The binder covers a face of an acyltransferase where strands bearing isoleucine, leucine and arginine adjoin loops rich in small and polar residues. It is a 73-residue minibinder that meets this surface with three helices.

Target sequence: MGADSYIGEHSTIQSVDGHQVIAGKKCSISHNVRIYTSSNIANQDFSKELKKYSKDVVIEDYVWIGANVFINPECKIGKNSIVGANSVVTKDIPENSIYGGVPARLIRKKDFNVKNI

Starting binder: MRTVKVKNSKEMIDEVEKALVELAESEEYKKNAIQMAKSLRAALKQYGEEGMKQERGMMEDILLDAGLKVKWV

In silico complex, binder last:
């Protein structure tokens, strides 16, 4: 975790061999957040030997992740972005964005004019 | 910048939904905002007011981006 970052209770950051969860500065990760670098490939016969997908997850600086969020492998969450509670992140989230839902979708691009005016 | 007063997480979530819906640039974004509010309410039910303190900063940041300052009363 980068400087001044926080992880809430019951949250899991799991890395498998050769893959990492990289978290930047001043991130806030809430309760029961699941960040995995490995997942089963969904389109397969689970009654047989399982195939997995493994990849790095990147959480850039100033990211806010709500409670009960699940983040798939290979997802990058851009700087200063927010992932709403109870979301499933299945693809990259651009910087300065508010995403949420299952799967997580864009709700709003942050308006820098409030900060820049 | 306008100030909104909230007594609890439920009112805070109501203000977040109102702001995001009002600012939504499309019906799709409006739908997503409503869904986000539902998800926050589910988290409130699961974790209670004390547990929702972890979500407080996120909601304040969302409202600030919408031009609203939050005062807890």
């Amino acid at each position: 975790m980068g400087a001044d970052s926080y992880i809430g209770e019951h949250s899991t950051i799991q890395s498998v061999d050769g893959h990492q969860v990289i978290a930047g500065k001043k991130c806030s990760i809430s309760h029961n957040v699941r960040i995995y670098t490995s997942s089963n490939i969904a389109n397969q016969d689970f009654s047989k030997e399982l195939k997995k997908y493994s990849k790095d997850v990147v959480i850039e600086d100033y990211v806010w992740i709500g409670a009960n969020v699940f983040i798939n492998p290979e997802c990058k969450i851009g700087k200063n972005s927010i992932v709403g509670a109870n979301s499933v992140v299945t693809k990259d989230i651009p910087e300065n964005s508010i995403y949420g839902g299952v799967p997580a979708r864009l709700i709003r691009k942050k308006d820098f004019n409030v900060k820049n005016i | 910048m306008r100030t909104v007063k909230v007594k609890n997480s439920k009112e805070m979530i109501d203000e977040v939904e109102k702001a995001l819906v009002e600012l939504a640039e499309s019906e799709e974004y409006k739908k997503n905002a409503i869904q986000m509010a539902k998800s926050l309410r589910a988290a409130l039910k699961q974790y209670g007011e004390e547990g929702m303190k972890q979500e407080r900063g996120m909601m304040e940041d969302i409202l600030l981006d919408a031009g609203l300052k939050v005062k807890w009363v």

Every structure and outcome described here is computed, and none is measured. Each trial makes substitutions in the template, the best binder so far.

## Trial 1

Problem: What do Y29L and Q54N do to binding?

Solution: They strengthen predicted binding, and this design becomes the template. Binder Leu29 keeps the tyrosine's contact with target Leu106 and adds Ile107. The shorter amide of binder Asn54 leaves target Tyr6 and His31, keeps Ser30, gains Ser28 and Trp64, and hydrogen bonds to the Ile65 backbone. Either change could explain the gain.

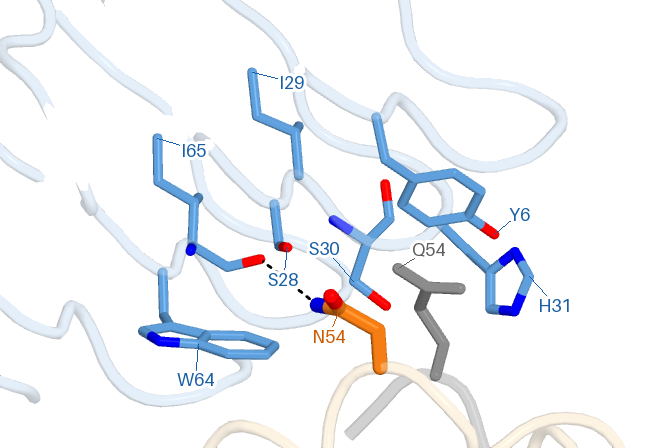
Q54N, with the old side chain gray, the new one orange, and target residues including Ser28, Trp64 and Ile65 blue. The close-ups each come from a single predicted structure, whose polar contacts are dashed; some don't hold up in repeat predictions, and the text doesn't count them.

## Trial 2

Problem: Is binding worse or better with N32H, Q46E and M58F?

Solution: Worse, by prediction, so the template stays. Binder His32 and Glu46 preserve the hydrogen bonds to the target's Leu106 backbone and Asn68, respectively. The histidine adds target Arg105, and the phenylalanine adds target Gly66. These contacts do not explain the decline.

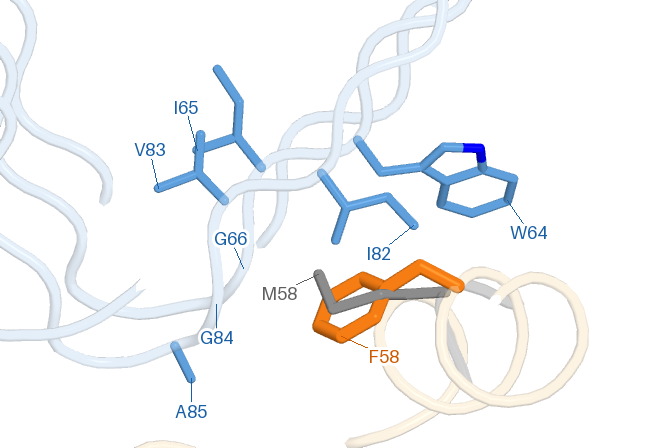
M58F beside target Trp64, Gly66 and Ile82.

## Trial 3

Problem: Do N32H, N54L and M58F improve affinity?

Solution: No, predicted affinity drops. Binder His32 and Phe58 behave as before. Binder Leu54 rests on target Tyr6 and Ser30, giving up Ser28, Trp64 and the Ile65 backbone. Leucine's side chain cannot hydrogen bond, which may contribute.

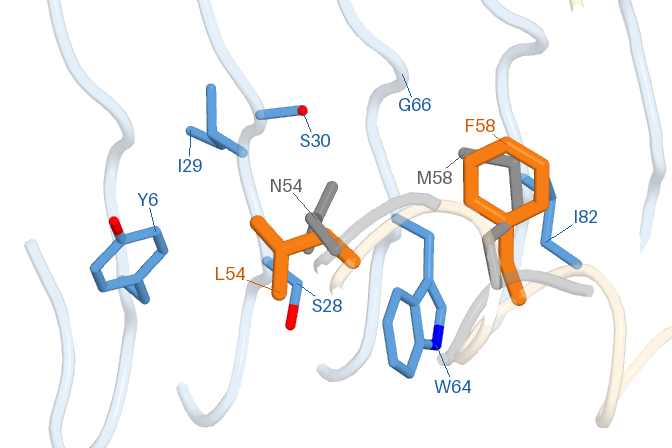
N54L and M58F near target Tyr6, Ser30, Trp64 and Ile82.

## Trial 4

Problem: What happens to binding with L20V, D61N and D65R?

Solution: Predicted binding weakens greatly, and no reliable complex emerges. In the template, binder Leu20 lies against target Arg108, while binder Asp61 and Asp65 form salt bridges with target Lys110 and Arg108, respectively. Removing both acids and adding a positive charge probably suits this basic patch poorly.

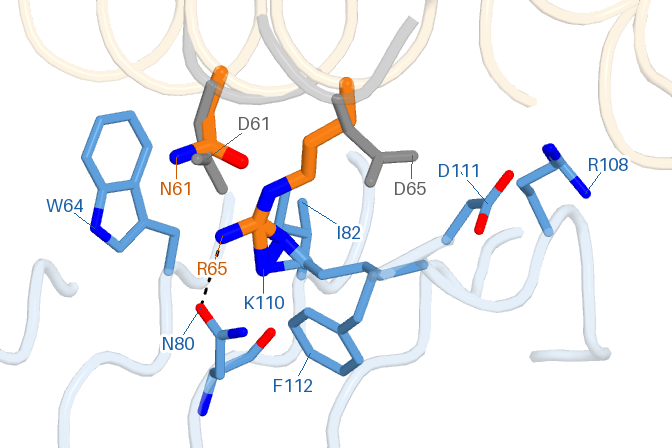
D65R and D61N near target Arg108, Lys110 and Asp111.

## Trial 5

Problem: Is binding worse or better with E55L and L64S?

Solution: Far worse in the model. Binder Glu55 hydrogen bonds to target Ser30 and the Ala67 backbone, whereas leucine merely rests against target Gly66. Binder position 64 only grazes the target either way, and binder Asn54 switches partners. The lost Glu55 bonds are a plausible cause, though not an isolated one.

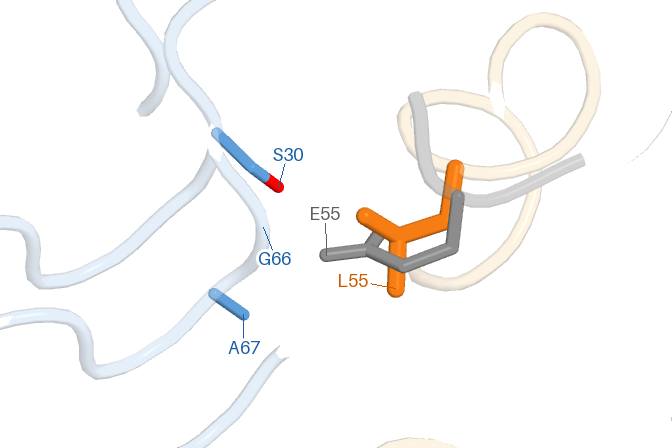
E55L beside target Ser30, Gly66 and Ala67.

## Trial 6

Problem: Does affinity improve with A33Q and D65E?

Solution: No, computed affinity falls sharply, and the binder's placement becomes uncertain. In the template, binder Ala33 brushes target Ile107, and binder Asp65 engages target Arg108, Lys110 and the Asp111 backbone. Both replacements are longer, so either might fit poorly.

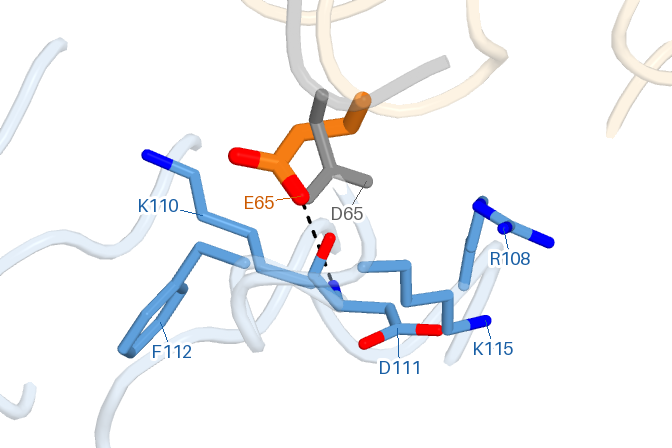
D65E near target Arg108, Lys110 and Asp111.

## Trial 7

Problem: What do L23A, Q46M and M58K do to binding?

Solution: They greatly weaken predicted binding, leaving no dependable structure. The substitutions shorten binder Leu23 beside target Arg108, remove the amide that bonds to target Asn68, and put a charge where binder Met58 meets hydrophobic target Trp64 and Ile82. Any of these could matter.

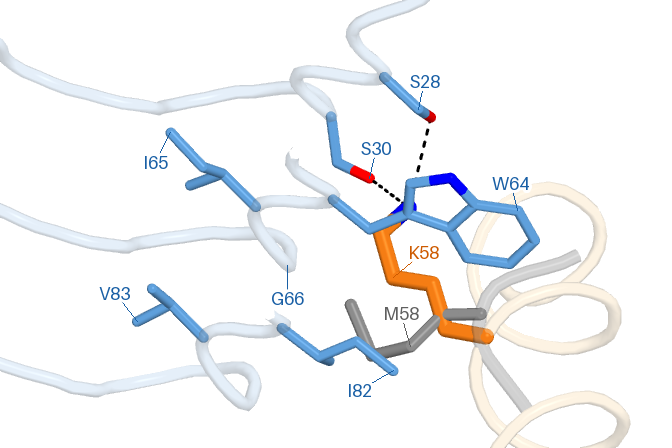
M58K near target Trp64, Gly66 and Ile82.

## Trial 8

Problem: Is binding worse or better with N54G and I62L?

Solution: Much worse, as modelled. Binder Gly54 loses the asparagine's packing and its bond to the target Ile65 backbone, only skimming target Trp64. Binder Leu62 keeps target Ile98 but loses Ile82, as does binder Asp61. Thinner packing at both sites may be responsible.

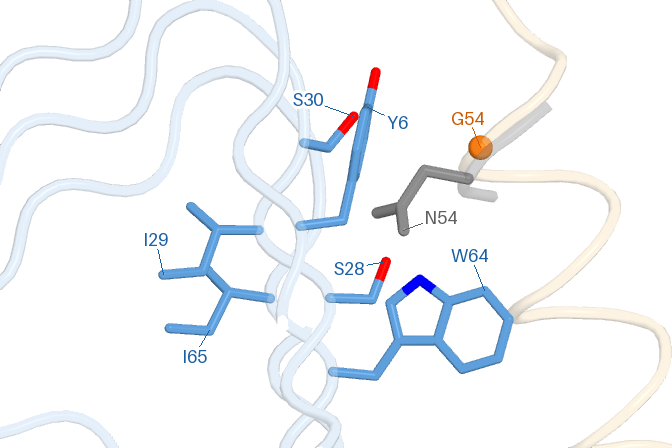
N54G near target Ser28, Ser30, Trp64 and Ile65.

## Trial 9

Problem: Do L29R, A43S and E55W improve affinity?

Solution: No, predicted affinity drops steeply, with no trustworthy arrangement of the chains. Arginine brings charge where binder Leu29 meets target Leu106 and Ile107, and bulky tryptophan replaces the glutamate bonded to target Ser30 and Ala67. Binder Ala43 makes little contact in the template, but its share of the loss is unknown.

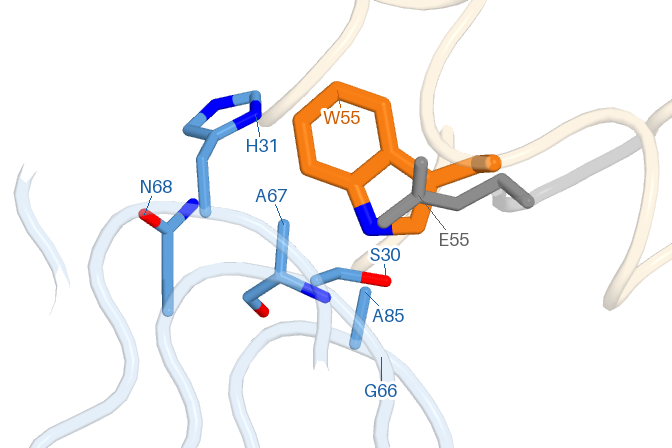
E55W near target Ser30, His31 and Ala67.

## Trial 10

Problem: How do A42H and Q46N affect binding?

Solution: They weaken modelled binding greatly. Binder His42, like the alanine, only grazes target Asn86. Binder Asn46 loses the glutamine's hydrogen bond to target Asn68, suggesting that an amide one carbon shorter cannot reach.

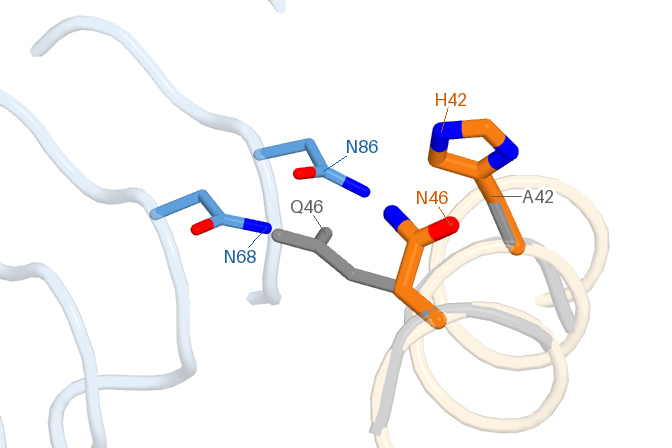
Q46N and A42H with target Asn68 and Asn86.

## Trial 11

Problem: Is binding worse or better with L23S, L29F and D65I?

Solution: Far worse, by prediction. Binder Ser23 trades packing for a hydrogen bond to target Arg108, and binder Phe29 loses target Ile107. Binder Ile65 still touches target Lys110 but forfeits the Arg108 salt bridge and Asp111 backbone bond. The losses seem to outweigh the new bond.

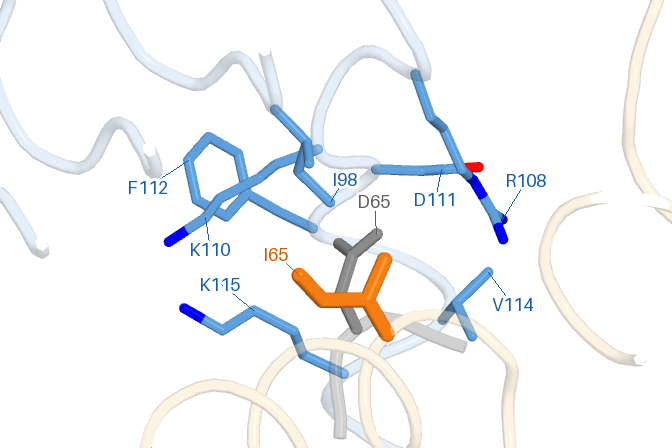
D65I near target Arg108, Lys110 and Asp111.

## Trial 12

Problem: Does D65E alone improve affinity?

Solution: No, computed affinity drops. Binder Glu65 retains the aspartate's contacts, but its charge sits close to target Asp111, so repulsion or extra length may be the cost. The milder decline suggests that A33Q contributes to the loss in trial 6.

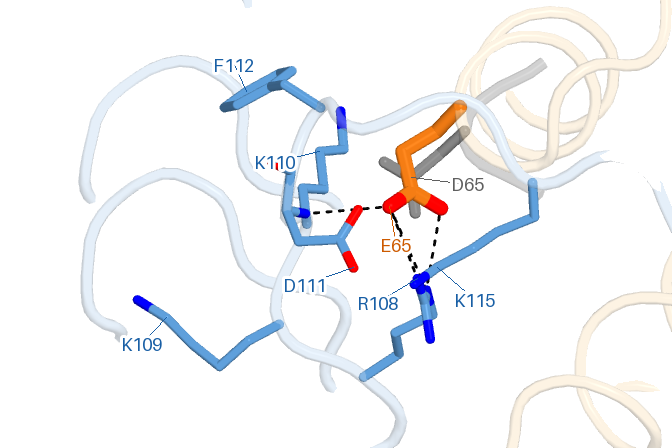
D65E beside target Arg108, Lys110, Asp111 and Phe112.

## Trial 13

Problem: What does M58F alone do to binding?

Solution: Nothing notable; predicted binding holds steady, and the template keeps methionine. The ring covers target Trp64 and Ile82 as methionine does, and adds Gly66. This points to the accompanying substitutions as the likelier trouble in trials 2 and 3.

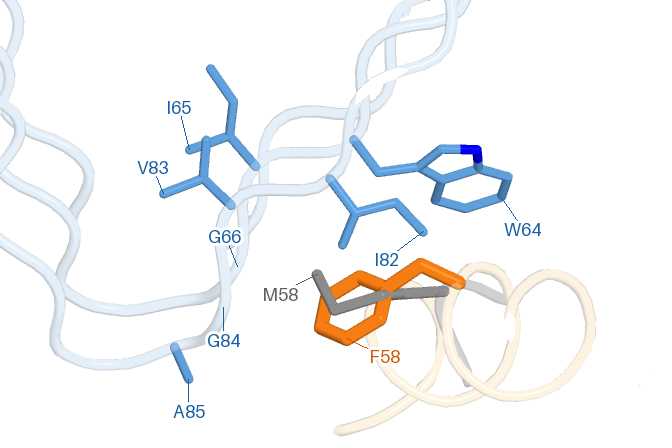
M58F with target Trp64, Gly66 and Ile82.

## Trial 14

Problem: Is binding worse or better with M1S, L23K and A42S?

Solution: Better in the model, and all three enter the template. Binder position 1, in a loop, makes no lasting contact, and position 42 still just brushes target Asn86. Binder Lys23 lies against target Arg108 as leucine does, despite their like charges. Binder Ser39 gains packing with target Asn86, but the contacts offer no clear explanation.

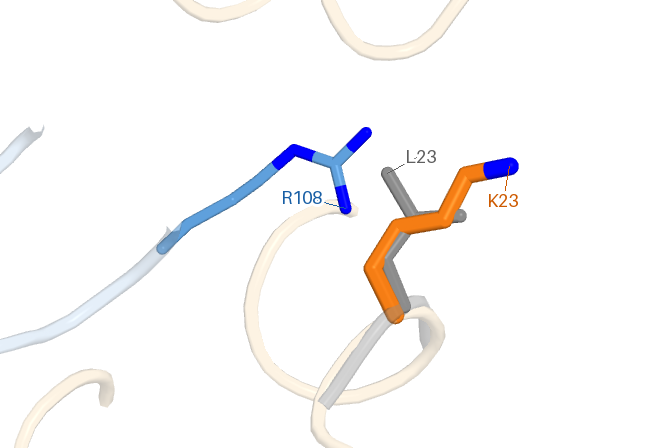
L23K beside target Arg108.

## Trial 15

Problem: Does L29W improve affinity?

Solution: No, predicted affinity falls sharply. Binder Trp29 keeps target Leu106 and Ile107 and adds Arg108, while binder Asn54 loses target Ser28. The large ring may disturb how the helices sit, so added contact need not mean a better fit.

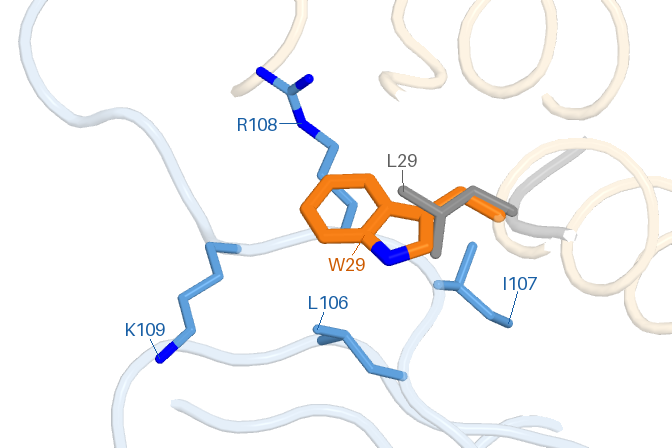
L29W beside target Leu106, Ile107 and Arg108.

## Trial 16

Problem: What does L20W do to binding?

Solution: It greatly weakens predicted binding, and the binder cannot be placed reliably. Binder Leu20, on the first helix, nestles against target Ile107 and Arg108. Tryptophan is probably too large for that space.

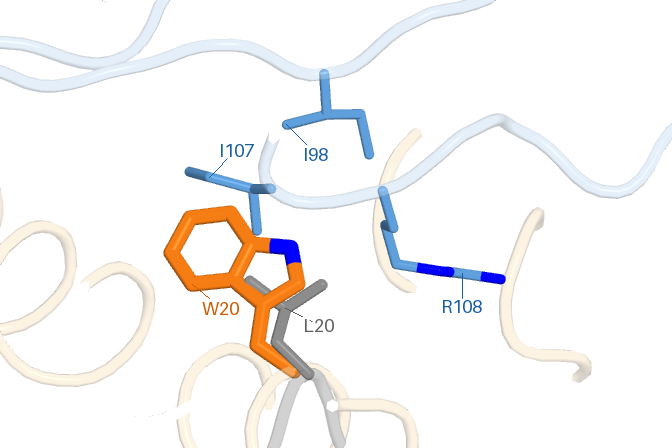
L20W near target Ile98, Ile107 and Arg108.

## Trial 17

Problem: Is binding worse or better with N32W, Y47N and D61A?

Solution: Much worse, as computed, with no convincing complex. In the template, binder Asn32 bonds to the target Leu106 backbone, binder Tyr47 touches target His31 and bonds to Asn68, and binder Asp61 pairs with target Lys110. All change together, so the blame cannot be divided.

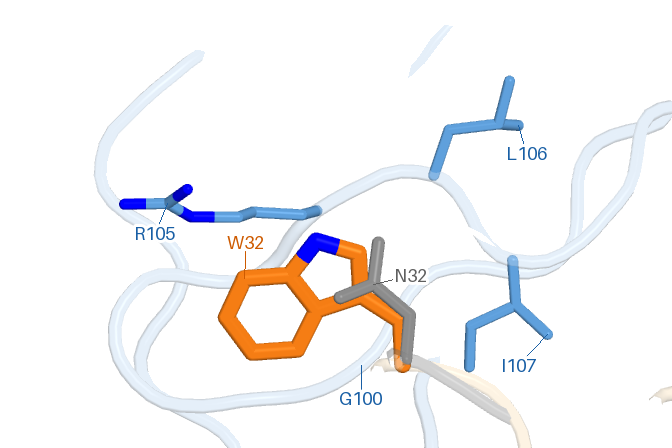
N32W, overlaid on the template's pose, near target Arg105, Leu106 and Ile107.

## Trial 18

Problem: Does A43V improve affinity?

Solution: Yes, predicted affinity improves, and valine joins the template. Binder Ala43, on the second helix, hardly reaches target Ala85 and Asn86. Valine settles against target Ala67, taking over that contact from binder Tyr47. Its two extra methyl groups probably fill a small gap.

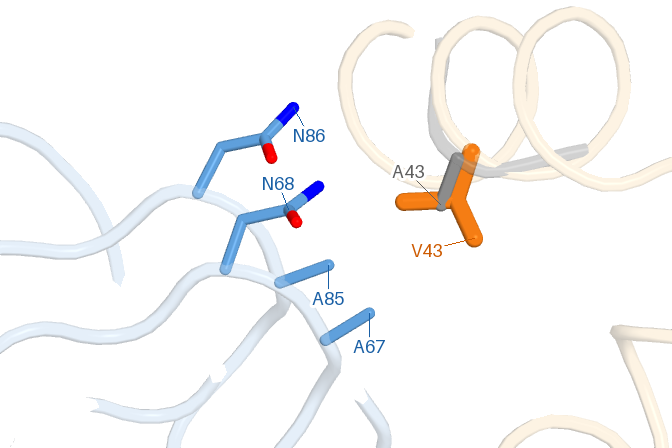
A43V beside target Ala67, Ala85 and Asn86.

## Trial 19

Problem: What do A33K and N54D do to binding?

Solution: They weaken modelled binding greatly and leave the pose uncertain. Lysine puts a long, charged chain near target Ile107. Aspartate resembles binder Asn54 in shape, but its side chain cannot donate a hydrogen bond to the target Ile65 backbone. Either could be costly.

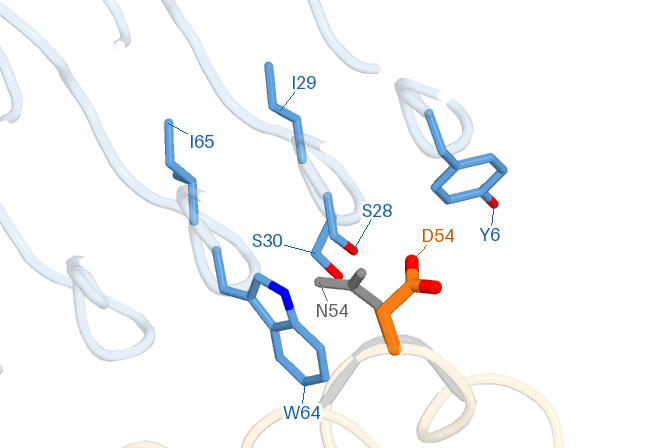
N54D near target Ser30, Trp64 and Ile65.

## What the target wants

The best design comes from trial 18. It carries M1S, L23K, Y29L, A42S, A43V and Q54N, and has a confidently modelled interface and far better predicted binding than the start.

Final binder: SRTVKVKNSKEMIDEVEKALVEKAESEELKKNAIQMAKSLRSVLKQYGEEGMKNERGMMEDILLDAGLKVKWV

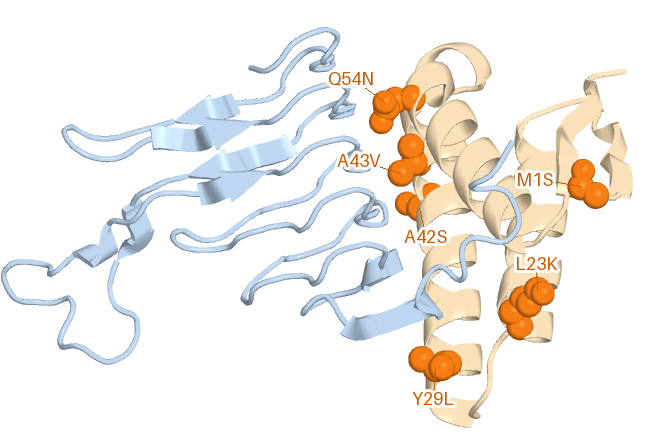
The final complex, with the target pale blue, the binder pale orange and the substituted side chains as orange spheres.

The predictions favor medium-sized hydrophobic side chains over the target's strands and nearby loops. Binder Leu20, Leu29, Met36 and Ile62 together cover target Ile82, Ile98, Leu106 and Ile107. Binder position 58 accepts methionine or phenylalanine against target Trp64, and position 43 prefers valine to alanine.

Around that core, the favored designs keep polar groups of suitable reach: binder Asn32 and Asn54 for the target backbone, binder Gln46 and Tyr47 for target Asn68, and binder Glu55 for target Ser30. Binder Asp61 and Asp65 pair with target Lys110 and Arg108. Most of these polar preferences are inferred from combined substitutions.

The predictions most directly disfavor tryptophan at binder positions 20 and 29, and glutamate at 65. Less certainly, they argue against enlarging binder Ala33, putting charge on the hydrophobic patch, or stripping away the hydrogen bonds and salt bridges around it.